The target is a polyketide cyclase from Rhodanobacteraceae.

Target sequence: MTRIQVTQHIGHPAEAVWAVVGDFGGLHRWHPQVRRLDLSWEGRIRTLHLADGGRVVERLEARNDAACRCVYVLVDGSLPLAACRSTLAVHADGPACRVDWSCEFEPRREAGADVARLMEALYDEGLQALARALAIR

Starting minibinder: MRRRRGLTLEEYVELMFEAPDRFAEIQGAERAYLLALARLLRLIRDGADPDEIEAAQDEQWRAYDEYEAEAQ

A model of the two together, with the target as the first chain:
């Protein structure tokens, strides 16, 4: 079992940031590697169509708006991992906030360190893009 | 959906179980993987018991692992 976590401080209130990152159907609006997102089964499943042509299917496992936290799991995809369970959480820090994005997974046919770096880069790129998008607004 | 473009996930699952003849050329580990995925997705759609979904997910990962190993 391998775990990674990335963190981004964002100069906006936690509630405002949660309105964006907490939308399970909204990832494509802020993550640059997600070209299109389709929701299925009343919003419990999302299919991500990635910029590189890849496809990822995830299901929402838990959502708690009061805690600004959601958990989702990988169902299928071209990523070199299995049993991936991801958590996205927003923590208030006065007038600003901290966003934590983590996952736990089993590496597949590749070395776990390579997969961990891939996931860290994907999450870090997304949170940096989110911070830039909110700065304009 | 490497072999079928334009299908939604829901359409893929339905076709795999309702019209298997349209997938007759898919055999071996690839077919086992796609059937395991379709079964898992149907359980999720139907709101199956969490333990049943977890077992189907474990089977889907095992089938995927065998399929990926054969691809190389």
């Amino acid at each position: 079992m391998t775990r990674i976590q990335v963190t981004q401080h964002i100069g906006h209130p936690a509630e405002a940031v949660w309105a964006v990152v907490g939308d399970f159907g909204g990832l494509h609006r802020w993550h640059p590697q997600v070209r299109r997102l389709d929701l299925s089964w009343e919003g419990r499943i999302r299919t991500l169509h990635l910029a590189d042509g890849g496809r990822v299917v995830e299901r929402l496992e838990a959502r708690n708006d009061a805690a600004c936290r959601c958990v989702y799991v990988l169902v299928d995809g071209s990523l070199p991992l299995a049993a991936c369970r991801s958590t996205l959480a927003v923590h208030a820090d006065g007038p600003a906030c901290r966003v934590d994005w983590s996952c736990e997974f089993e590496p597949r046919r590749e070395a776990g360190a390579d997969v961990a770096r891939l996931m860290e880069a994907l999450y870090d790129e997304g949170l940096q893009a989110l911070a830039r998008a909110l700065a304009i607004r | 959906m490497r072999r079928r473009r334009g299908l939604t996930l829901e359409e893929y699952v339905e076709l795999m179980f309702e019209a298997p003849d349209r997938f007759a050329e898919i055999q071996g580990a690839e077919r086992a993987y796609l059937l395991a995925l379709a079964r898992l997705l149907r359980l999720i759609r139907d709101g199956a018991d969490p333990d049943e979904i977890e077992a189907a997910q474990d089977e889907q990962w095992r089938a995927y692992d065998e399929y990926e190993a054969e691809a190389q």

Every structure and every effect on binding described here comes from computation, not from an experiment.

Q: The first variant makes M16F in the binder's first helix and D51E in its third, where neither original residue keeps contact with the target. Is predicted binding worse or better?

A: Worse. The variant cannot be placed reliably on the target, so the starting design remains the incumbent, the best so far. The contacts do not explain the decline.

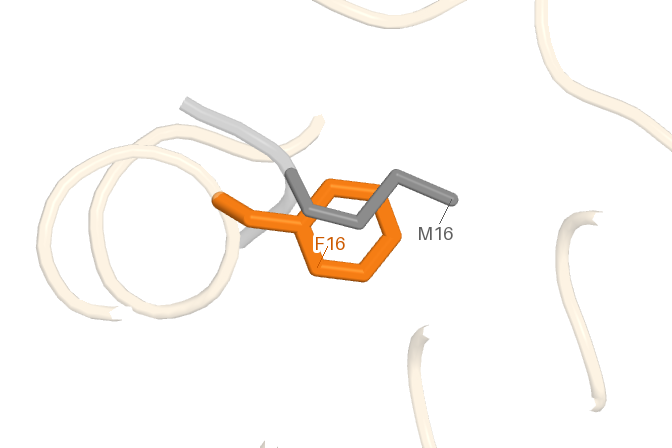
M16F, with the old side chain gray and the new one orange; target residues, blue in close-ups, are too distant to appear here. Here and below, any dashes link polar atoms that lie close in one sampled model; only those that persist from model to model count as bonds in the text.

Q: Y64V and D65I replace third-helix residues that rest against the target's Arg108, with Asp65 also forming a salt bridge to it. Do they bring stronger predicted binding than the incumbent's?

A: No, modelled binding weakens, and no convincing bound arrangement emerges. Losing the ring or the charge pair could be responsible, as could putting two beta-branched side chains in a helix.

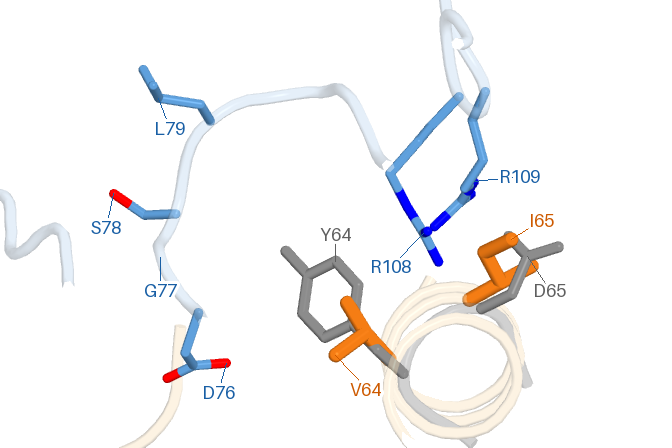
Y64V and D65I, overlaid on the earlier pose, near target residues Asp76 to Leu79, Arg108 and Arg109.

Q: L9P replaces a first-helix leucine that sits against the target's Val57. Is this variant predicted to be a poorer binder?

A: Yes, a poorer one in the prediction, with no dependable position on the target. Proline lacks both leucine's reach and a backbone amide hydrogen, so it may cost a contact and disturb the helix.

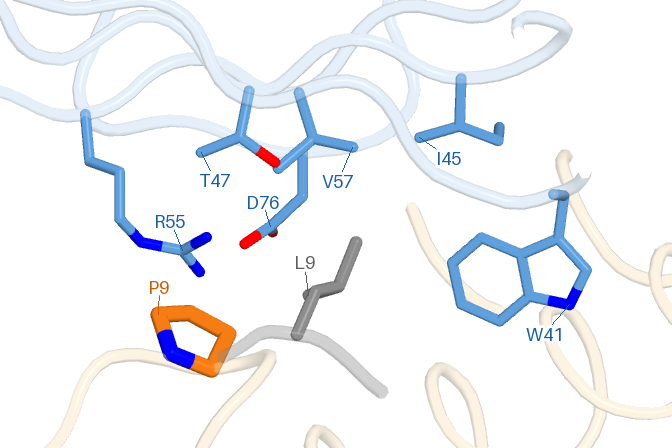
L9P, overlaid on the earlier pose, with target residues including Trp41, Ile45 and Val57.

Q: L37Y and R45L alter the second helix. The binder's Leu37 touches the target's Asp76, while its Arg45 lies against target Trp41 and makes a backbone hydrogen bond to target Arg44. Can you tell me if the pair compromises binding?

A: Yes, predicted binding is compromised, and the binder's placement becomes uncertain. Tyrosine may crowd its site, or leucine may be a poor stand-in for arginine against an aromatic ring.

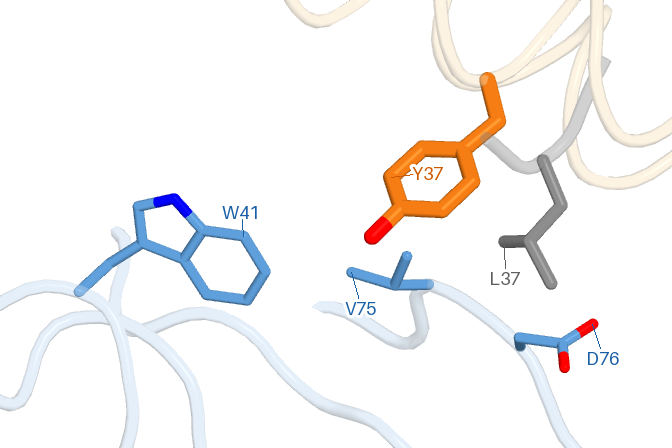
L37Y, overlaid on the earlier pose, beside the target's Trp41, Val75 and Asp76.

Q: Y12F removes the hydroxyl from a first-helix tyrosine that has no lasting contact with the target. Should I expect it to boost binding?

A: Yes, a large boost is predicted, and Y12F is carried forward. Phe12 makes no lasting contact either, but the binder's Val13 and Leu41 now meet the target's Trp41. Binder Ile44 reaches target Val75 while giving up its backbone hydrogen bond to target Arg44. The effect looks indirect: a less polar ring may let the helices settle differently and present a better hydrophobic face.

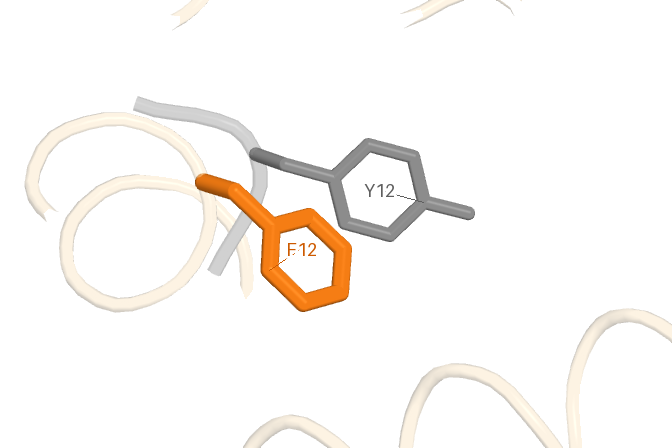
Y12F, with no target residue near enough to draw.

Q: Y64R and E68M change the third helix, where Tyr64 leans on the target's Arg108 and Glu68 only grazes it. Does predicted binding get worse or better?

A: Better, and both substitutions join Y12F in the incumbent. The binder's Arg64 donates hydrogen bonds to the backbone of target Gly77 and Leu81, while its Met68 brushes target Ser78. Arginine suits a loop's exposed carbonyls, which may outweigh its closeness to the positive target Arg108, though neither substitution is tested alone.

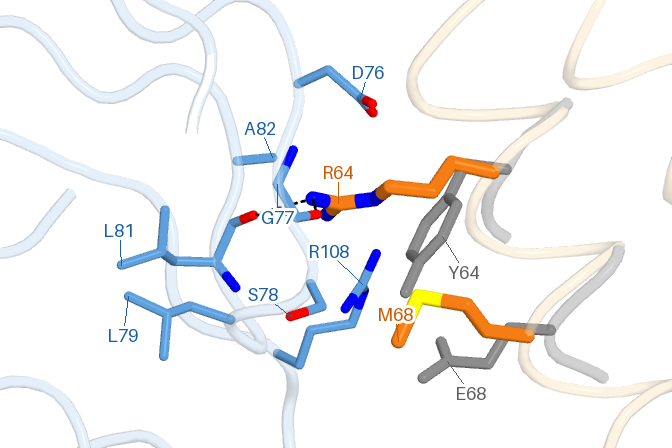
Y64R and E68M with target residues including Gly77, Ser78, Leu81 and Arg108.

Q: D21E lengthens a binder loop residue with no regular target contact, and D65Q neutralizes the aspartate paired with the target's Arg108. Do they bring about stronger binding?

A: No, predicted binding weakens sharply. Binder Glu21 stays out of contact, and Gln65 rests on target Ala82 with no salt bridge. The binder's Trp61 rearranges its contacts, and its Leu40 and Ile44 let go of target Val75. The missing charge pair is a plausible cause, although this variant does not isolate it.

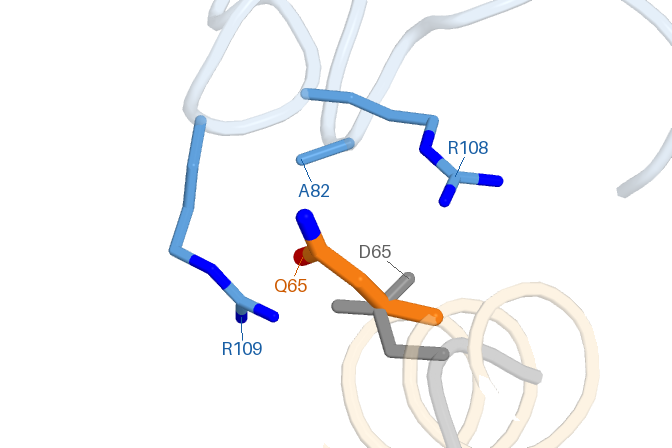
D65Q beside the target's Ala82, Arg108 and Arg109.

Q: D65Q again replaces the partner of the target's Arg108, now with A71L at a third-helix position outside the interface. Is this a poorer binder than the incumbent?

A: Yes, it is predicted to be far poorer. Binder Leu71 finds no partner, and Gln65 hardly reaches target Ala82. The binder's Arg64 pairs with target Asp76, but its Ile44 again leaves target Val75. Suspicion grows around the shared substitution, D65Q.

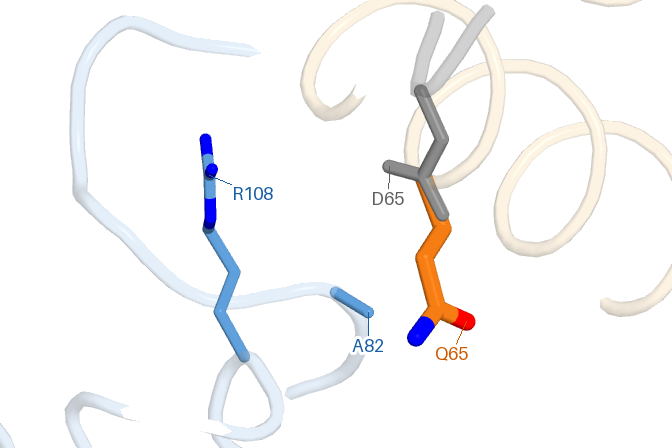
D65Q with the target's Ala82 and Arg108.

Q: I44H replaces an isoleucine nestled against the target's Ile45, Arg59 and Val75, its backbone bond to target Arg44 restored in the incumbent. R64E reverses the charge of the residue bonded to target Gly77 and Leu81. Do they compromise binding?

A: Yes, severely, according to the prediction. Binder His44 hydrogen-bonds to target Arg59 but loses target Ile45. Binder Glu64 trades its loop hydrogen bonds for a salt bridge to target Arg108, and sits near the negative target Asp76. Poorer hydrophobic packing, the lost bonds and charge repulsion may all contribute.

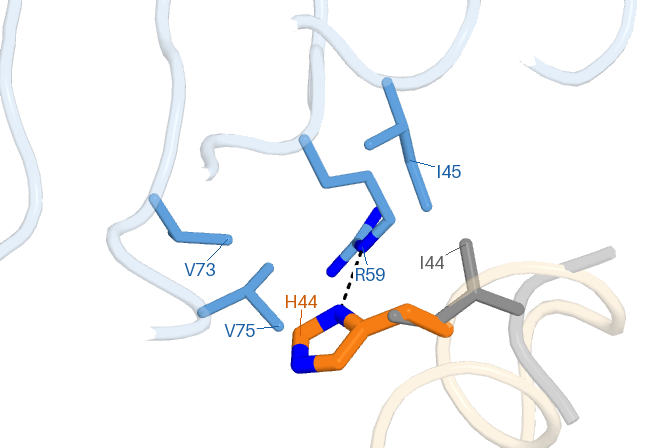
I44H among the target's Ile45, Arg59, Val73 and Val75.

Q: L40I and I44V are conservative second-helix substitutions. Both original residues touch the target's Val75, and Ile44 also meets target Arg44, Ile45 and Arg59. Should I expect a boost?

A: No, expect a decline in computed binding. Binder Ile40 still touches target Val75, but binder Val44 keeps only target Ile45 and the backbone bond to target Arg44. Valine, one carbon smaller than isoleucine, may be too short to span this patch.

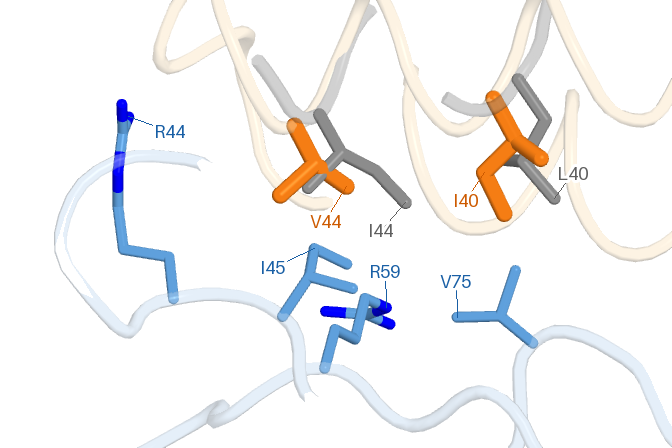
I44V and L40I against the target's Arg44, Ile45, Arg59 and Val75.

Q: L9S shrinks a leucine that now lies against the target's Trp41, and R64M replaces the arginine holding the backbone of target Gly77 and Leu81. Is modelled binding worse or better?

A: Much worse. Binder Ser9 still touches target Trp41, while binder Met64 only skims target Asp76, Gly77 and Arg108. Methionine cannot supply arginine's hydrogen bonds, and serine offers little hydrophobic surface, so either could account for the drop.

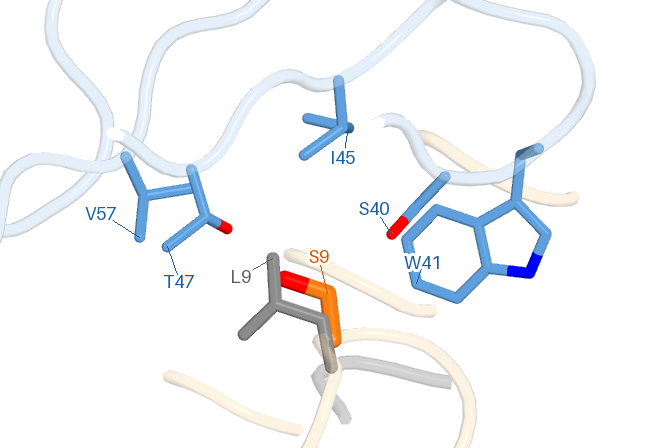
L9S with target residues including Ser40, Trp41 and Val57.

Q: L41Y enlarges a second-helix leucine touching the target's Trp41, and D65Q replaces the aspartate bridged to target Arg108. Does this combination produce stronger binding?

A: No, predicted binding roughly matches that of the incumbent, which stays. Binder Tyr41 spreads across target Trp41, Val57 and Val75, and binder Gln65 meets target Ala82. The whole binder shifts, its Arg4 pairing with target Asp76 and its Glu10 leaving target Ser40 and Trp41. The tyrosine's broader packing may offset the lost bridge to Arg108.

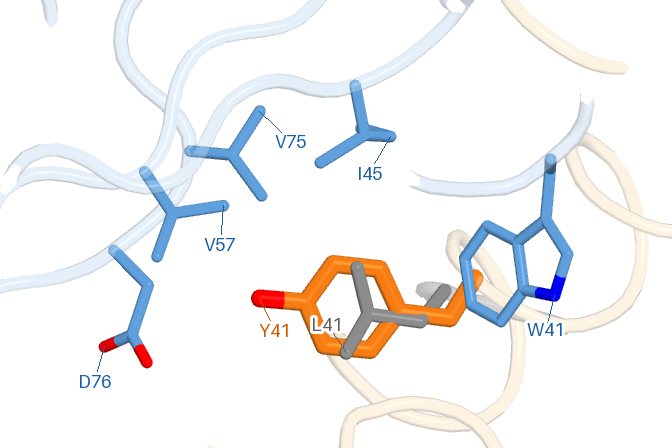
L41Y with target residues including Trp41, Val57 and Val75.

Q: D65Q now comes alone, removing the negative charge that faces the target's Arg108. Is this variant a poorer binder?

A: Yes, far poorer in the prediction. Binder Gln65 just brushes target Ala82, and although binder Arg64 pairs with target Asp76, the binder's Leu40, Ile44 and Trp61 all lose target Val75. Here the cost belongs to D65Q, suggesting that the salt bridge helps align the wider interface. It also implies that L41Y compensates in the previous variant.

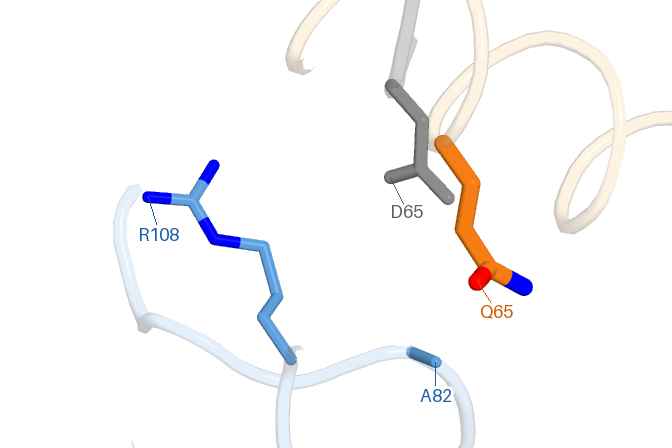
D65Q near the target's Ala82 and Arg108.

Q: W61Y replaces the third-helix tryptophan covering the target's Leu74, Val75, Asp76 and Ala82. M68W enlarges a methionine that grazes target Ser78. Can you tell me whether binding suffers?

A: Yes, predicted binding suffers. Binder Tyr61 hydrogen-bonds to the backbone of target Leu74 and touches the target's Ala82 and Ala83, but misses its Val75 and Asp76. Binder Trp68 lies against target Leu81 and Arg108. These gains may not repay the uncovering of target Val75, which the binder's Leu40 and Ile44 also leave.

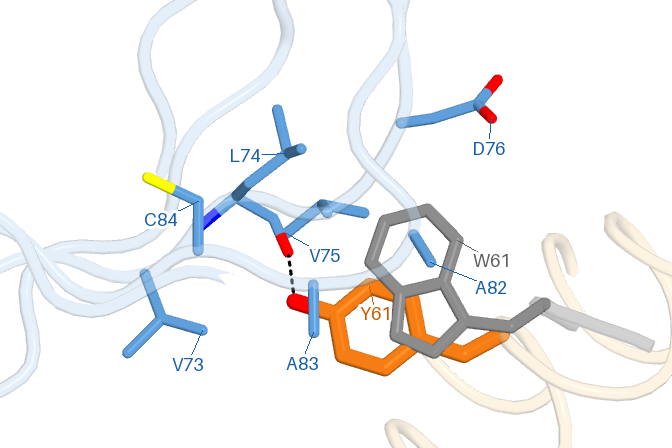
W61Y beside target residues Val73 to Asp76 and Ala82 to Cys84.

Q: Y33F alters a second-helix tyrosine that hydrogen-bonds to the target's Asp76. I44L reshapes the side chain set against target Ile45, Arg59 and Val75. Should I expect them to boost binding?

A: No, expect a steep decline, with no trustworthy bound position in the prediction. Phenylalanine lacks the hydroxyl for that hydrogen bond, and leucine branches differently from isoleucine. Either change could matter.

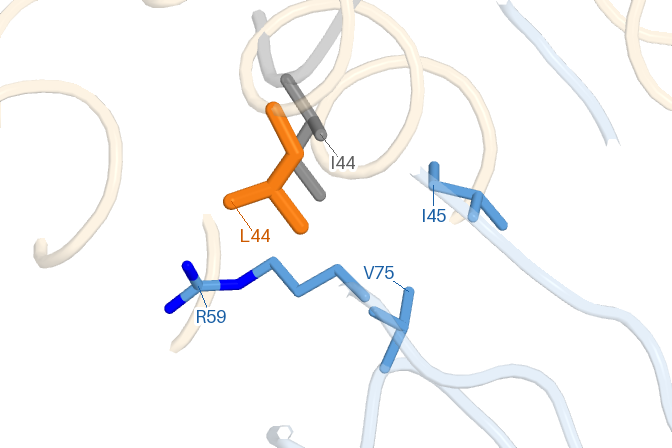
I44L, overlaid on the earlier pose, with the target's Ile45, Arg59 and Val75.

Q: R2Q changes a loop residue near the binder's N-terminus with no settled target contact, and M68S shortens the methionine lightly touching the target's Ser78. Is predicted binding worse or better?

A: Worse. Binder Gln2 grazes target Asp76, and binder Ser68 hydrogen-bonds to target Arg108. Meanwhile, the binder's Arg3 comes close to the target's Arg36 and Arg55, so repulsion among positive charges may outweigh the new bond.

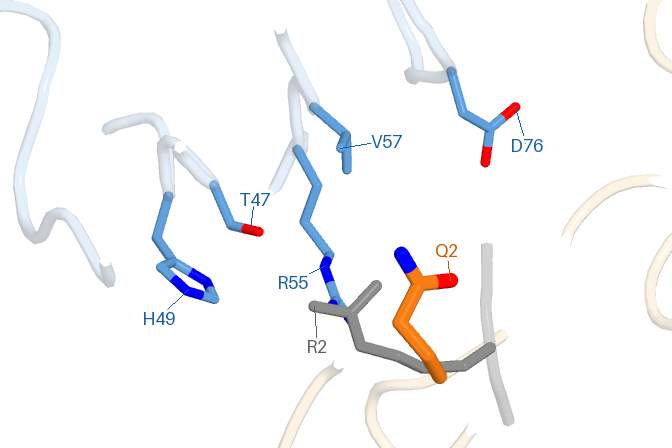
R2Q with target residues including Arg55, Val57 and Asp76.

Q: E54D shortens a third-helix glutamate that makes no persistent contact with the target. Does it bring stronger binding than the incumbent's?

A: No, computed binding weakens greatly. Binder Asp54 forms a salt bridge with target Arg59 but also approaches the negative target Glu61. Despite new polar contacts elsewhere, the binder's Leu40 and Ile44 lose target Val75. Repulsion, lost packing and aspartate's weaker preference for helices are all possible causes.

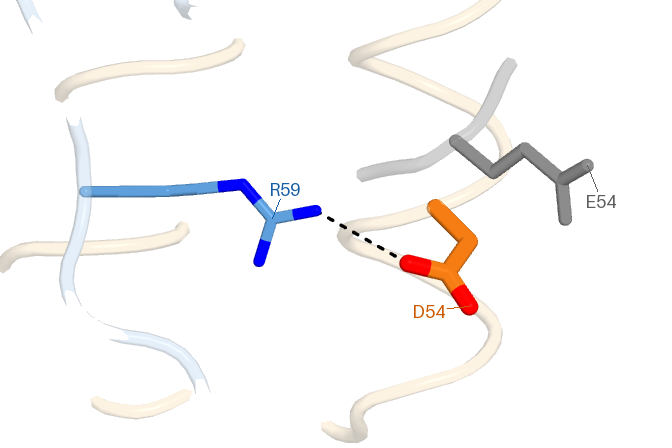
E54D beside the target's Arg59.

The best design overall carries Y12F, Y64R and E68M. It is predicted to bind far better than the starting design, with a confidently modelled interface.

Final sequence: MRRRRGLTLEEFVELMFEAPDRFAEIQGAERAYLLALARLLRLIRDGADPDEIEAAQDEQWRARDEYMAEAQ

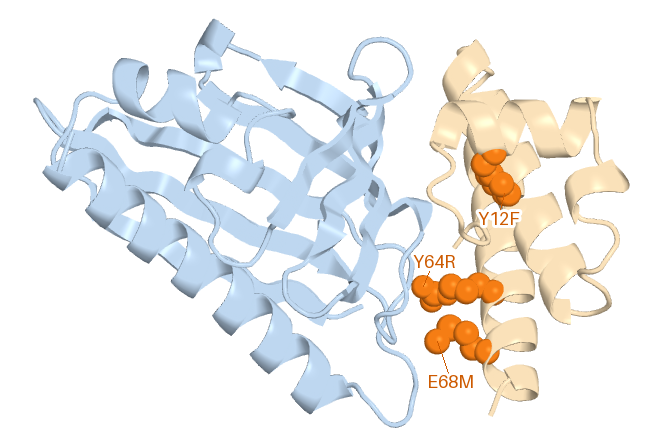
The final complex, with the target pale blue, the binder pale orange and the side chains changed by Y12F, Y64R and E68M as orange spheres.

The predictions favor a binder that covers the target's Trp41 and Val75 with hydrophobic surface. The binder's Leu9, Val13 and Leu41 gather around Trp41, helped by its Glu10 and Arg45, while its Leu40, Ile44 and Trp61 cover Val75. Isoleucine at 44 and tryptophan at 61 look preferable, though their replacements always come with a second substitution. Away from the contact surface, phenylalanine is strongly favored over tyrosine at binder position 12.

Around that packing, the favored design offers matched polar partners. The binder's Tyr33 and Gln60 hydrogen-bond to target Asp76, its Gln57 to the backbone of target Val75, and its Arg64, introduced alongside Met68, to the backbone of target Gly77 and Leu81. Binder position 65 does best with a negative charge facing target Arg108, and its loss is tolerated only in the company of L41Y.

The predictions argue against proline at binder position 9, aspartate at 54 and, more tentatively, bringing the binder's N-terminal arginines up to the target's own. Above all, they disfavor trading away coverage of the target's Val75: variants that loosen it fare worse even when they gain hydrogen bonds or salt bridges elsewhere.